The target is a DUF3768 domain-containing protein from Geothrix, and the sequence used here may cover only one domain of it. The binder is a nanobody (VHH), modelled against a patch of strands and their neighbouring loops.

Target sequence: MVMITRAGIQNERWRRLLSQEHPVSPLYARLYVTRGVHHHPRGYEALRWLLTCPTQTDDGINPWGDCDMLKVVLDGDTFYLKVDCYARSWGPNEASEDPANDEMTTRVYTCMLAGEY

Starting nanobody: QVQLVESGGGLVQAGDSLTLSCAASGRPYSIKAMGWFRQHPGKEREFVASIILRVGIKYYADSVKGRFTISRDDVKNMVYLQMNSLKPEDTAVYYCAAGLLSINSTNPEWYKYWGQGTQVTVSS

The predicted pose of the binder on its target:
């Protein structure tokens, strides 16, 4: 069993918050669904499962405890929910210097098919 | 925090193969994507290949697809570029790059750390 990092704890906390019917400030977390997932017959089923499933620690997808990638396979298609931890700075494409610190971090969750990488 | 060191460059003949290596140190588990770029004399850096480390998904520039292969060794914190069927047009300085976001991009802005580069020269 992999020990969850401080950043992994926050990645899981915000994933759970995004699964709820509560408003989430876009400064802290954002959720995007790719076109492939949107148009897939089971895309939103996959999304709901990925947002609500238990923390994945045992399948090799989370070897460092960062909890920054989850997957499910439906009808032979692999769906991912990935999180990228961006800095609050104005620089585009800039990673957070401390992903465990929610005040410095905007988490961007993306649900996508493996083929859409 | 993260240091990248390329190796394996050199002078080869057209049709030859060459393997470039990139050693990552510092906090290698924070790296989410790695890529190879190259710079021809007088030109901007261009994308060659990339890999998303968590899932192993790879992307290649059209000019190298089928000839080059990116791979990794997580135990040694190494990323490789296997270059087969080399052409004079492949002559360039090759750079290893690392990103902290899980994004497979051809844009150098997505990669925060860069190696010093290694020269590959392919003579006809």

The target's strands contribute Met69, Tyr80 and Lys82 through Tyr86 to the site. Its loops add Trp64, the acidic Asp66 and Asp68, much of the stretch from Pro92 to Pro99, and the last residue, Tyr117. Numbering runs sequentially along each chain and follows no antibody scheme. All structures and outcomes come from comparing computed models of the interface, and none is measured.

## Candidate 1: Ser102 to Asp

Binder Ser102, in CDR3, makes backbone hydrogen bonds to target Lys82 and Asp84 and also bonds to Tyr117. With Asp here, the prediction is essentially no change from the running best, so the starting design stays.

Asp keeps these bonds and rests against target Lys82 and Tyr117. Any attraction to Lys82 may be offset by repulsion from Asp84.

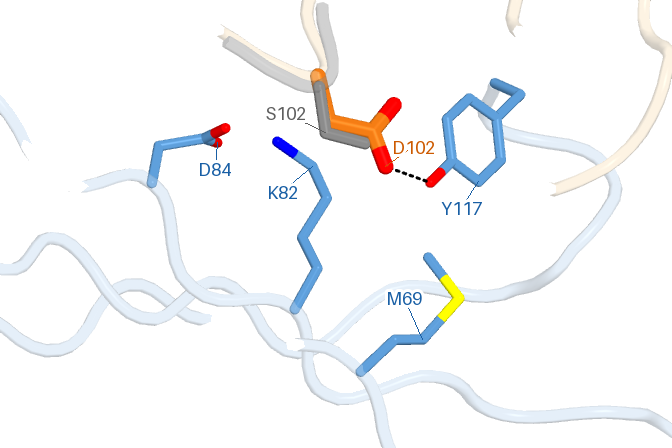
Ser102 to Asp, with the old side chain in gray, the new one in orange, and target Met69, Lys82, Asp84 and Tyr117 in blue. Here and below, any dashes link polar atoms that lie close in one sampled model; the text goes by what most predictions agree on, which may be fewer bonds.

## Candidate 2: Leu101 to Glu

Binder Leu101, in CDR3, lies against target Asp84, Tyr86, Asn93 and Ala95. The Glu variant's predicted affinity sinks far below the running best.

The binder can no longer be placed reliably. Swapping a hydrophobic side chain for a negative charge beside target Asp84 is a likely cause.

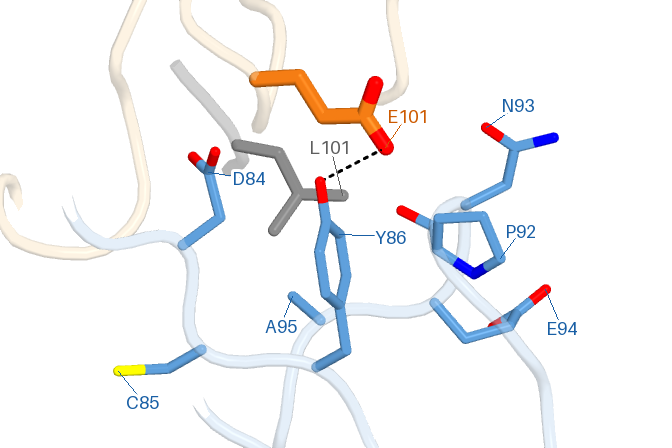
Leu101 to Glu, with target Asp84, Tyr86, Asn93 and Ala95.

## Candidate 3: Ile57 to Lys

Binder Ile57, in CDR2, touches target Tyr117. Bearing Lys instead, the nanobody is predicted to bind more strongly, and it becomes the running best.

Lys still touches Tyr117. Binder Ser102 trades its bond to Tyr117 for new ones to target Lys82 and Asp84, while binder Trp110 leaves target Tyr86. A positive charge may suit the carboxyl end of the modelled target chain.

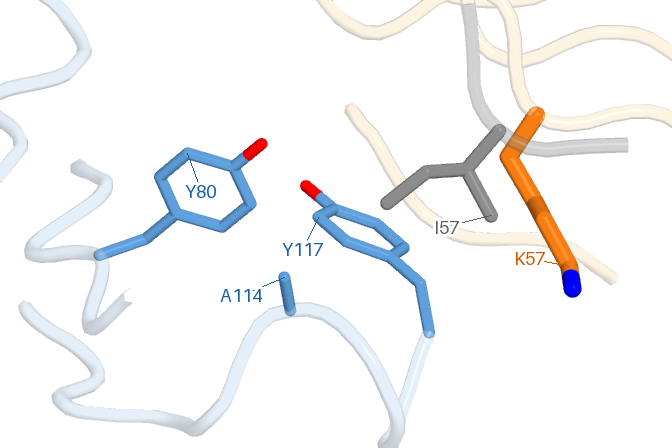
Ile57 to Lys, with target Tyr80, Ala114 and Tyr117.

## Candidate 4: Ser30 to Arg

Binder Ser30, in CDR1, has no consistent partner on the target. The computed result for Arg is about level with the running best, and the edit is not kept.

Arg hydrogen-bonds to the backbone of target Ser96 and lies on Pro99. Binder Ser102 loses a bond to target Lys82, which may cancel the gain.

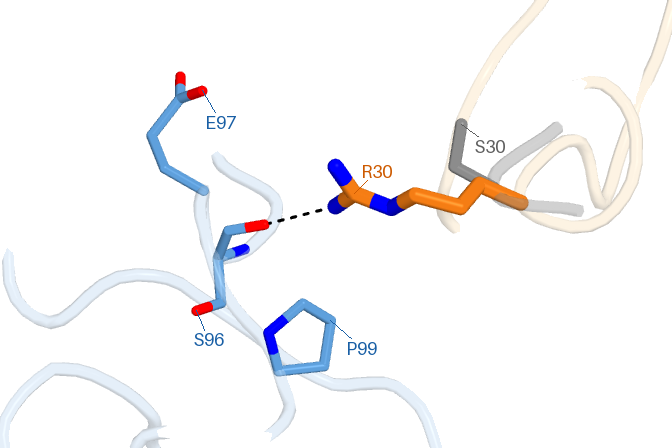
Ser30 to Arg, with target Ser96, Glu97 and Pro99.

## Candidate 5: Ile52 to Leu, Arg54 to Lys, Leu101 to His

In CDR2, Ile52 touches target Tyr117, while Arg54 forms a salt bridge with target Asp68 and contacts Ile61 and Met69. Binder Leu101 sits on target Asp84, Tyr86 and Ala95. This variant's modelled affinity falls far below the running best.

No dependable binding arrangement emerges. Losing Leu101 is a plausible cause given candidate 2, but the edits cannot be separated.

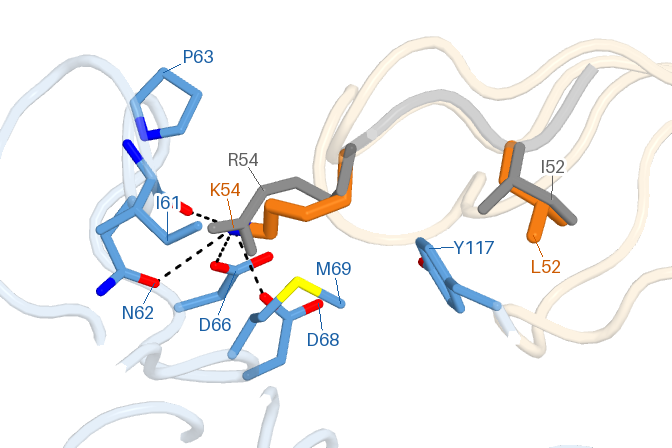
Arg54 to Lys and Ile52 to Leu, with target Ile61, Asp68, Met69 and Tyr117.

## Candidate 6: Tyr29 to Glu, Ser30 to Arg, Ile52 to Phe

In CDR1, Tyr29 only grazes target Asp66 and Ser30 lacks a partner. Binder Ile52 rests on target Tyr117. With these edits the nanobody is expected to bind more strongly, and all three are carried forward.

Glu29 meets target Trp64, Arg30 reaches target Ser96 and Pro99, and Phe52 lies against target Tyr117. Binder Lys32 gains a salt bridge to target Asp84 and a bond to the Val83 backbone, although CDR2 loses contact with target Ile61 and Met69. Aromatic packing and the new Lys32 contacts may both help, but no single edit can take the credit.

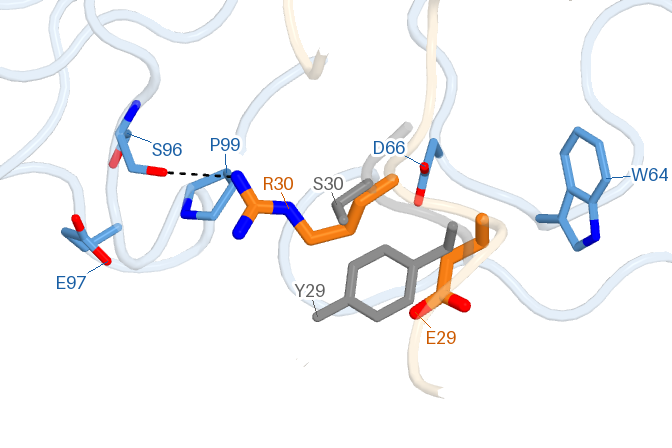
Ser30 to Arg and Tyr29 to Glu, with target Trp64, Asp66, Ser96 and Pro99.

## Candidate 7: Phe52 to Val, Ser102 to Thr, Trp110 to Tyr

Binder Phe52 touches target Tyr117. In CDR3, Ser102 bonds to target Lys82 and Asp84, and Trp110 covers target Pro92 and Asn93. The prediction for this set is a regression from the running best.

Val52 still meets Tyr117, but Thr102 lacks the backbone bond to Lys82 and Tyr110 only brushes Asn93. Binder Lys32 also lets go of target Val83 and Asp84. Reduced packing by the smaller residues at 52 and 110 may contribute.

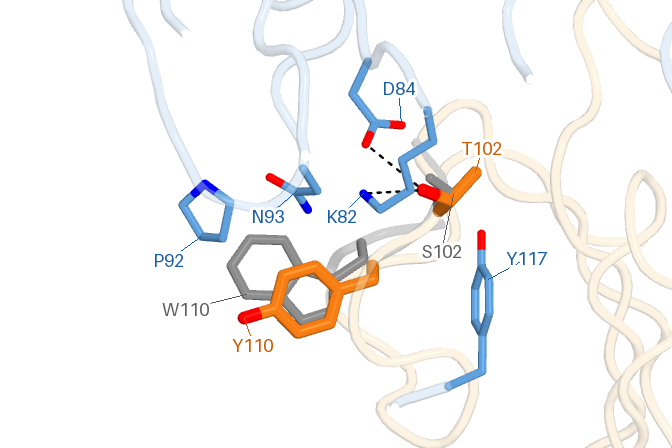
Ser102 to Thr and Trp110 to Tyr, with target Lys82, Asp84, Pro92 and Asn93.

## Candidate 8: Phe52 to Leu

Here the only residue edited is binder Phe52, whose ring lies on target Tyr117. The Leu variant's predicted affinity drops below the running best.

Leu keeps that contact and binder Val55 regains target Met69, but binder Ser102 loses its side-chain bonds to target Lys82 and Asp84. A flat ring probably fits the tyrosine better than a branched chain does.

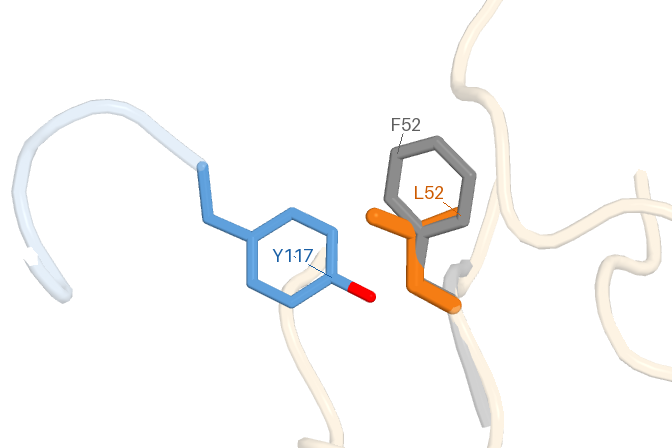
Phe52 to Leu, beside target Tyr117.

## Candidate 9: Gly99 to Leu

Binder Gly99, in CDR3, makes no lasting contact with the target. Bearing Leu here, the nanobody is predicted to bind more strongly, and the edit joins the running best.

Leu makes no lasting contact either, and the only addition is packing between binder Ser102 and target Lys82. The contacts do little to explain the gain. Replacing a flexible glycine may steady the loop.

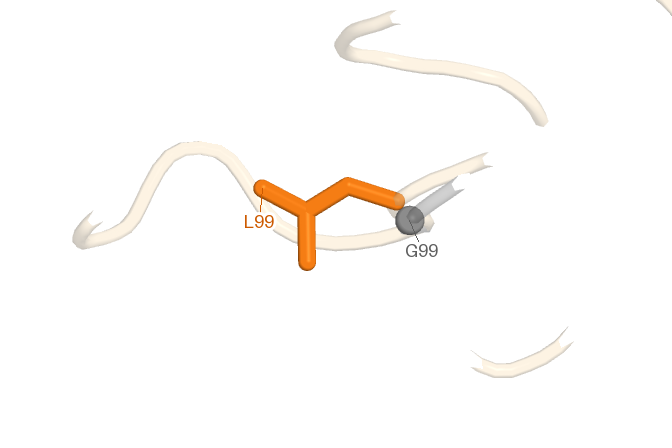
Gly99 to Leu, with no target residue near enough to be drawn.

## Candidate 10: Arg30 to Lys, Arg54 to His, Ser102 to Asn

On the binder, Arg30 holds target Ser96 and Pro99, Arg54 pairs with target Asp68, and Ser102 bonds to target Lys82 and Asp84. The computed outcome is a large regression from the running best.

Lys30 merely skims target Glu97, and His54 offers Asp68 a hydrogen bond in place of the salt bridge. Asn102 retains the backbone bonds, while binder Lys32 shifts from target Val83 and Asp84 to Asp66. Losing the reach of both arginines may matter, though neither is tested alone here.

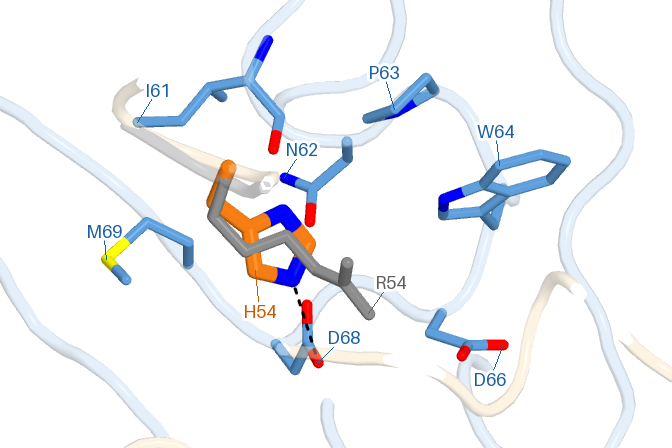
Arg54 to His, with target Asp66, Asp68 and Met69.

## Candidate 11: Phe52 to His

Binder Phe52 presents a nonpolar ring to target Tyr117. The His variant's expected affinity sinks below the running best.

His still touches Tyr117. In CDR3, Glu109 gains a backbone bond to target Asn93, while Leu101 leaves target Glu94 and Ile103 leaves target Asn93. Together with the Leu result, this suggests that position 52 benefits from being both aromatic and hydrophobic.

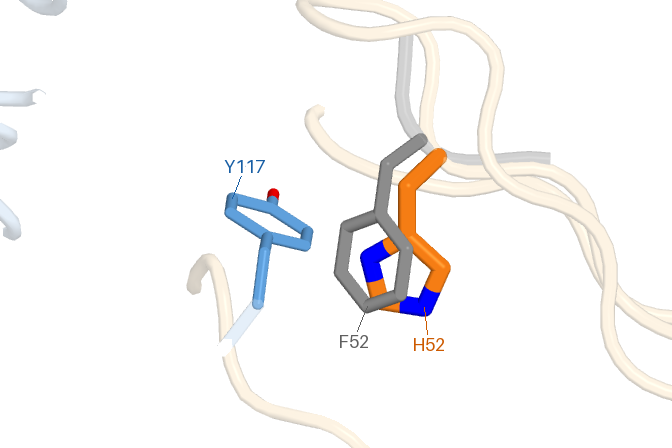
Phe52 to His, beside target Tyr117.

## Candidate 12: Arg54 to Lys, Val55 to Ile, Ser102 to Arg

In CDR2, Arg54 pairs with target Asp68 and Val55 touches target Tyr80 and Tyr117. Binder Ser102 bonds to target Lys82 and Asp84. Carrying these edits, the nanobody is predicted to bind less strongly.

Lys54 bridges target Asp66 and Asp68, and Ile55 keeps the valine's partners. Arg102 also reaches Asp68 but lacks the serine's side-chain bonds, and binder Lys32 loses target Val83 and Asp84. The new salt bridges apparently fail to make up for the losses along the strand.

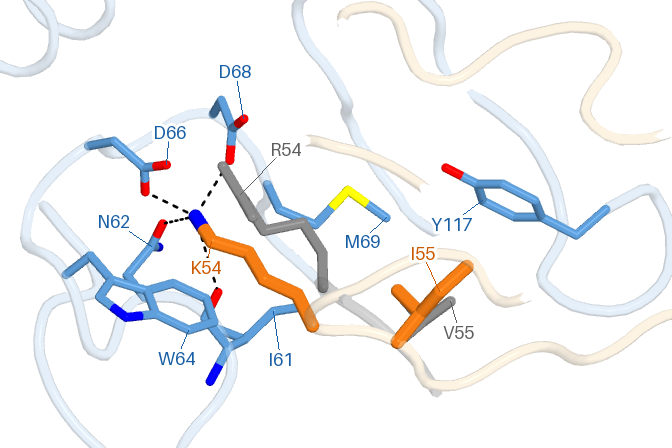
Arg54 to Lys and Val55 to Ile, with target Ile61, Asp66, Asp68 and Tyr117.

## Candidate 13: Arg30 to Leu

Binder Arg30 bonds to the backbone of target Ser96 and leans on Pro99. For Leu, the modelled result is a step down from the running best.

Leu preserves the Pro99 contact, but its side chain cannot hydrogen-bond. That probably contributes, as may binder Lys32 parting from target Val83 and Asp84.

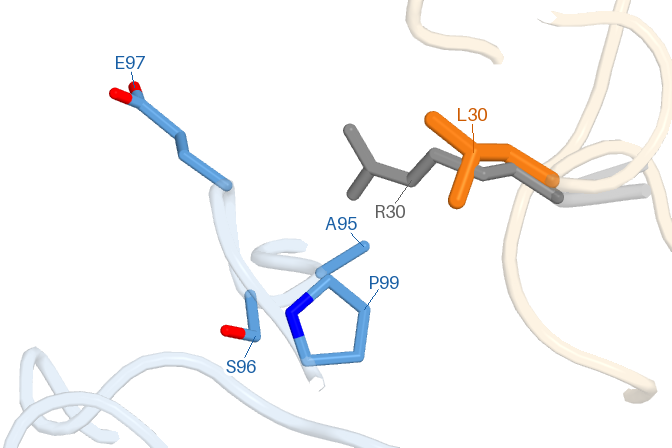
Arg30 to Leu, with target Ala95, Ser96, Glu97 and Pro99.

## Candidate 14: Leu101 to Val

Binder Leu101 now nestles among target Asp84, Tyr86, Asn93, Glu94 and Ala95. The Val variant's computed affinity falls below the running best.

Val no longer reaches Asn93 or Glu94, and neighbouring binder Ser102 loses its backbone bond to target Lys82. The site seems to need length as well as hydrophobicity.

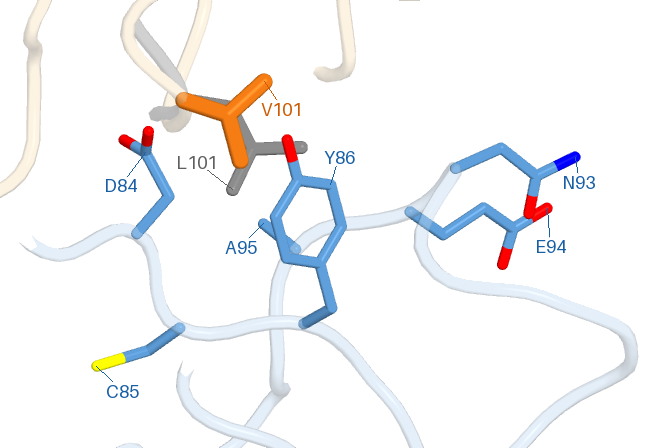
Leu101 to Val, with target Asp84, Tyr86, Asn93, Glu94 and Ala95.

## Candidate 15: Arg54 to Met, Leu100 to Met, Ile103 to Gly

Binder Arg54 pairs with target Asp68, while CDR3 residues Leu100 and Ile103 touch target Ala95 and Asn93 respectively. With these edits the nanobody is expected to bind far less strongly.

Met54 lies against target Ile61, Pro63 and Met69 with no salt bridge. Met100 hardly reaches Ala95, and Gly103 has no stable contact. Lost charge pairing and a looser CDR3 could each play a part.

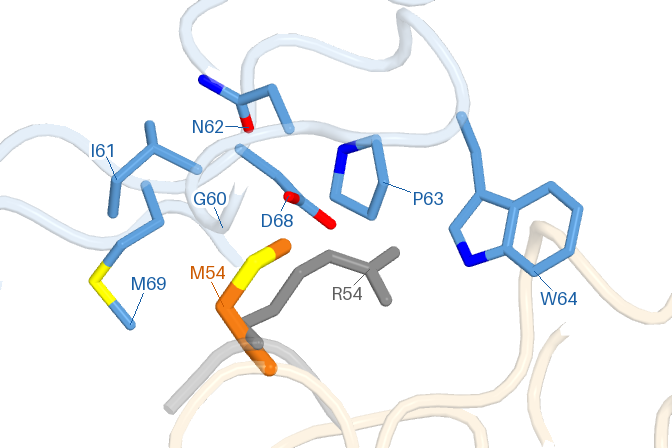
Arg54 to Met, with target Ile61, Pro63, Asp68 and Met69.

## Candidate 16: Tyr59 to Trp, Trp110 to Ser, Lys112 to Trp

In CDR2, Tyr59 bonds to the backbone of target Tyr117. In CDR3, Trp110 touches target Asn93 and Lys112 forms a salt bridge with target Glu97. The prediction is a regression from the running best.

Trp59 loses steady contact, Ser110 scarcely meets Asn93, and Trp112 settles on target Glu94. That new packing probably cannot replace the lost interactions, though each edit's share is unknown.

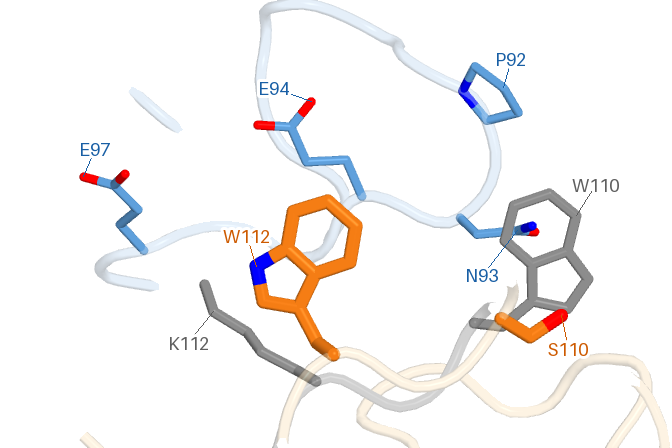
Lys112 to Trp and Trp110 to Ser, with target Pro92, Asn93, Glu94 and Glu97.

## Candidate 17: Arg30 to Thr

Binder Arg30 spans the gap to target Ser96 and Pro99. The Thr variant's predicted affinity drops below the running best.

Thr holds neither partner, presumably because it is too short. Since Arg brings no gain over Ser in candidate 4, its value seems to depend on the edits that now accompany it.

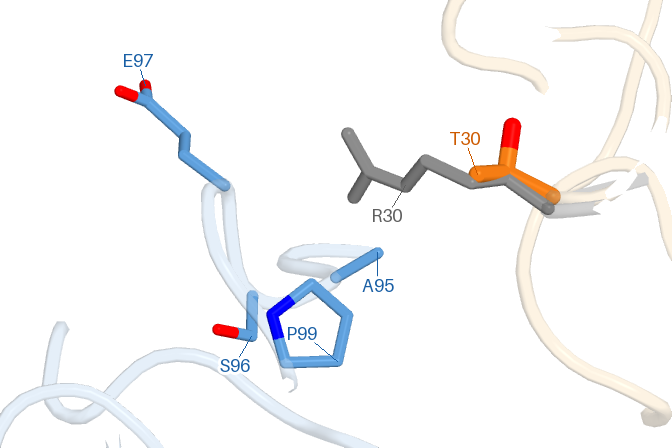
Arg30 to Thr, with target Ser96, Glu97 and Pro99.

## Candidate 18: Leu101 to Ala

Binder Leu101 lies between the target strand at Asp84 and Tyr86 and the target loop at Asn93 to Ala95. Bearing Ala, the nanobody is predicted to bind far less strongly.

Its position on the target becomes too uncertain to assign contacts. Ala adds no charge, so losing the leucine's bulk appears sufficient to disrupt the interface.

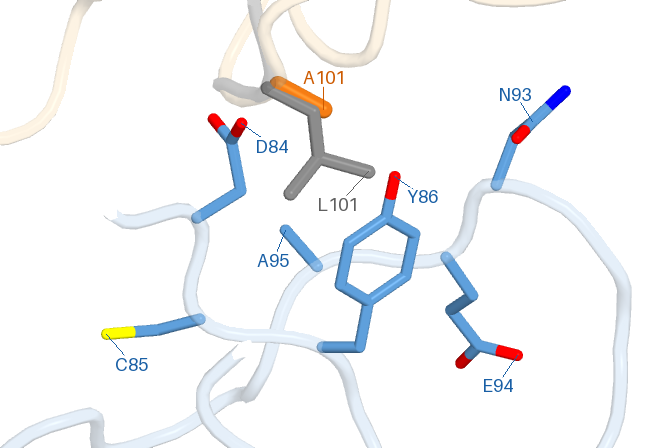
Leu101 to Ala, laid onto the earlier design's pose, with target Asp84, Tyr86, Asn93 and Ala95.

## The final design

The overall best is candidate 9, which carries Tyr29 to Glu, Ser30 to Arg, Ile52 to Phe, Ile57 to Lys and Gly99 to Leu. It is predicted to bind far better than the starting nanobody, and its interface is modelled with confidence.

Final nanobody: QVQLVESGGGLVQAGDSLTLSCAASGRPERIKAMGWFRQHPGKEREFVASIFLRVGKKYYADSVKGRFTISRDDVKNMVYLQMNSLKPEDTAVYYCAALLLSINSTNPEWYKYWGQGTQVTVSS

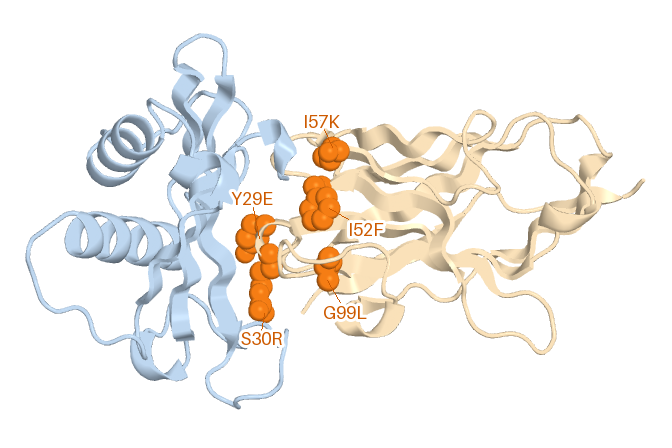
The whole final complex, with the target in pale blue, the binder in pale orange and the side chains that differ from the start as orange spheres.

## What this target wants from a binder

The predictions most clearly favor Leu at binder position 101, a hydrophobic side chain long enough to span target Tyr86 and the loop around Asn93. Beside it, binder Ser102 bonds to the target strand at Lys82 and Asp84. Asp is tolerated at 102 in the starting design, while Thr, Asn and Arg appear only in losing combinations. Leu is preferred to Gly at binder position 99, possibly for loop stability.

Around target Tyr117, the models favor Phe at binder position 52 and Lys at 57, with Val55 and Tyr59 adding contacts. The target's acidic residues are met by positive ones: binder Lys32 pairs with Asp68 and Asp84, binder Arg54 with Asp68, and binder Lys112 with Glu97, although none of these is edited alone. In the final design, a long hydrogen-bond donor, Arg, is favored at binder position 30 to reach target Ser96.

The predictions argue against shortening Leu101 or making it acidic, replacing Phe52 with Leu or His, and replacing Arg30 with Leu or Thr. More tentatively, they discourage combinations that give up Arg54 or Trp110.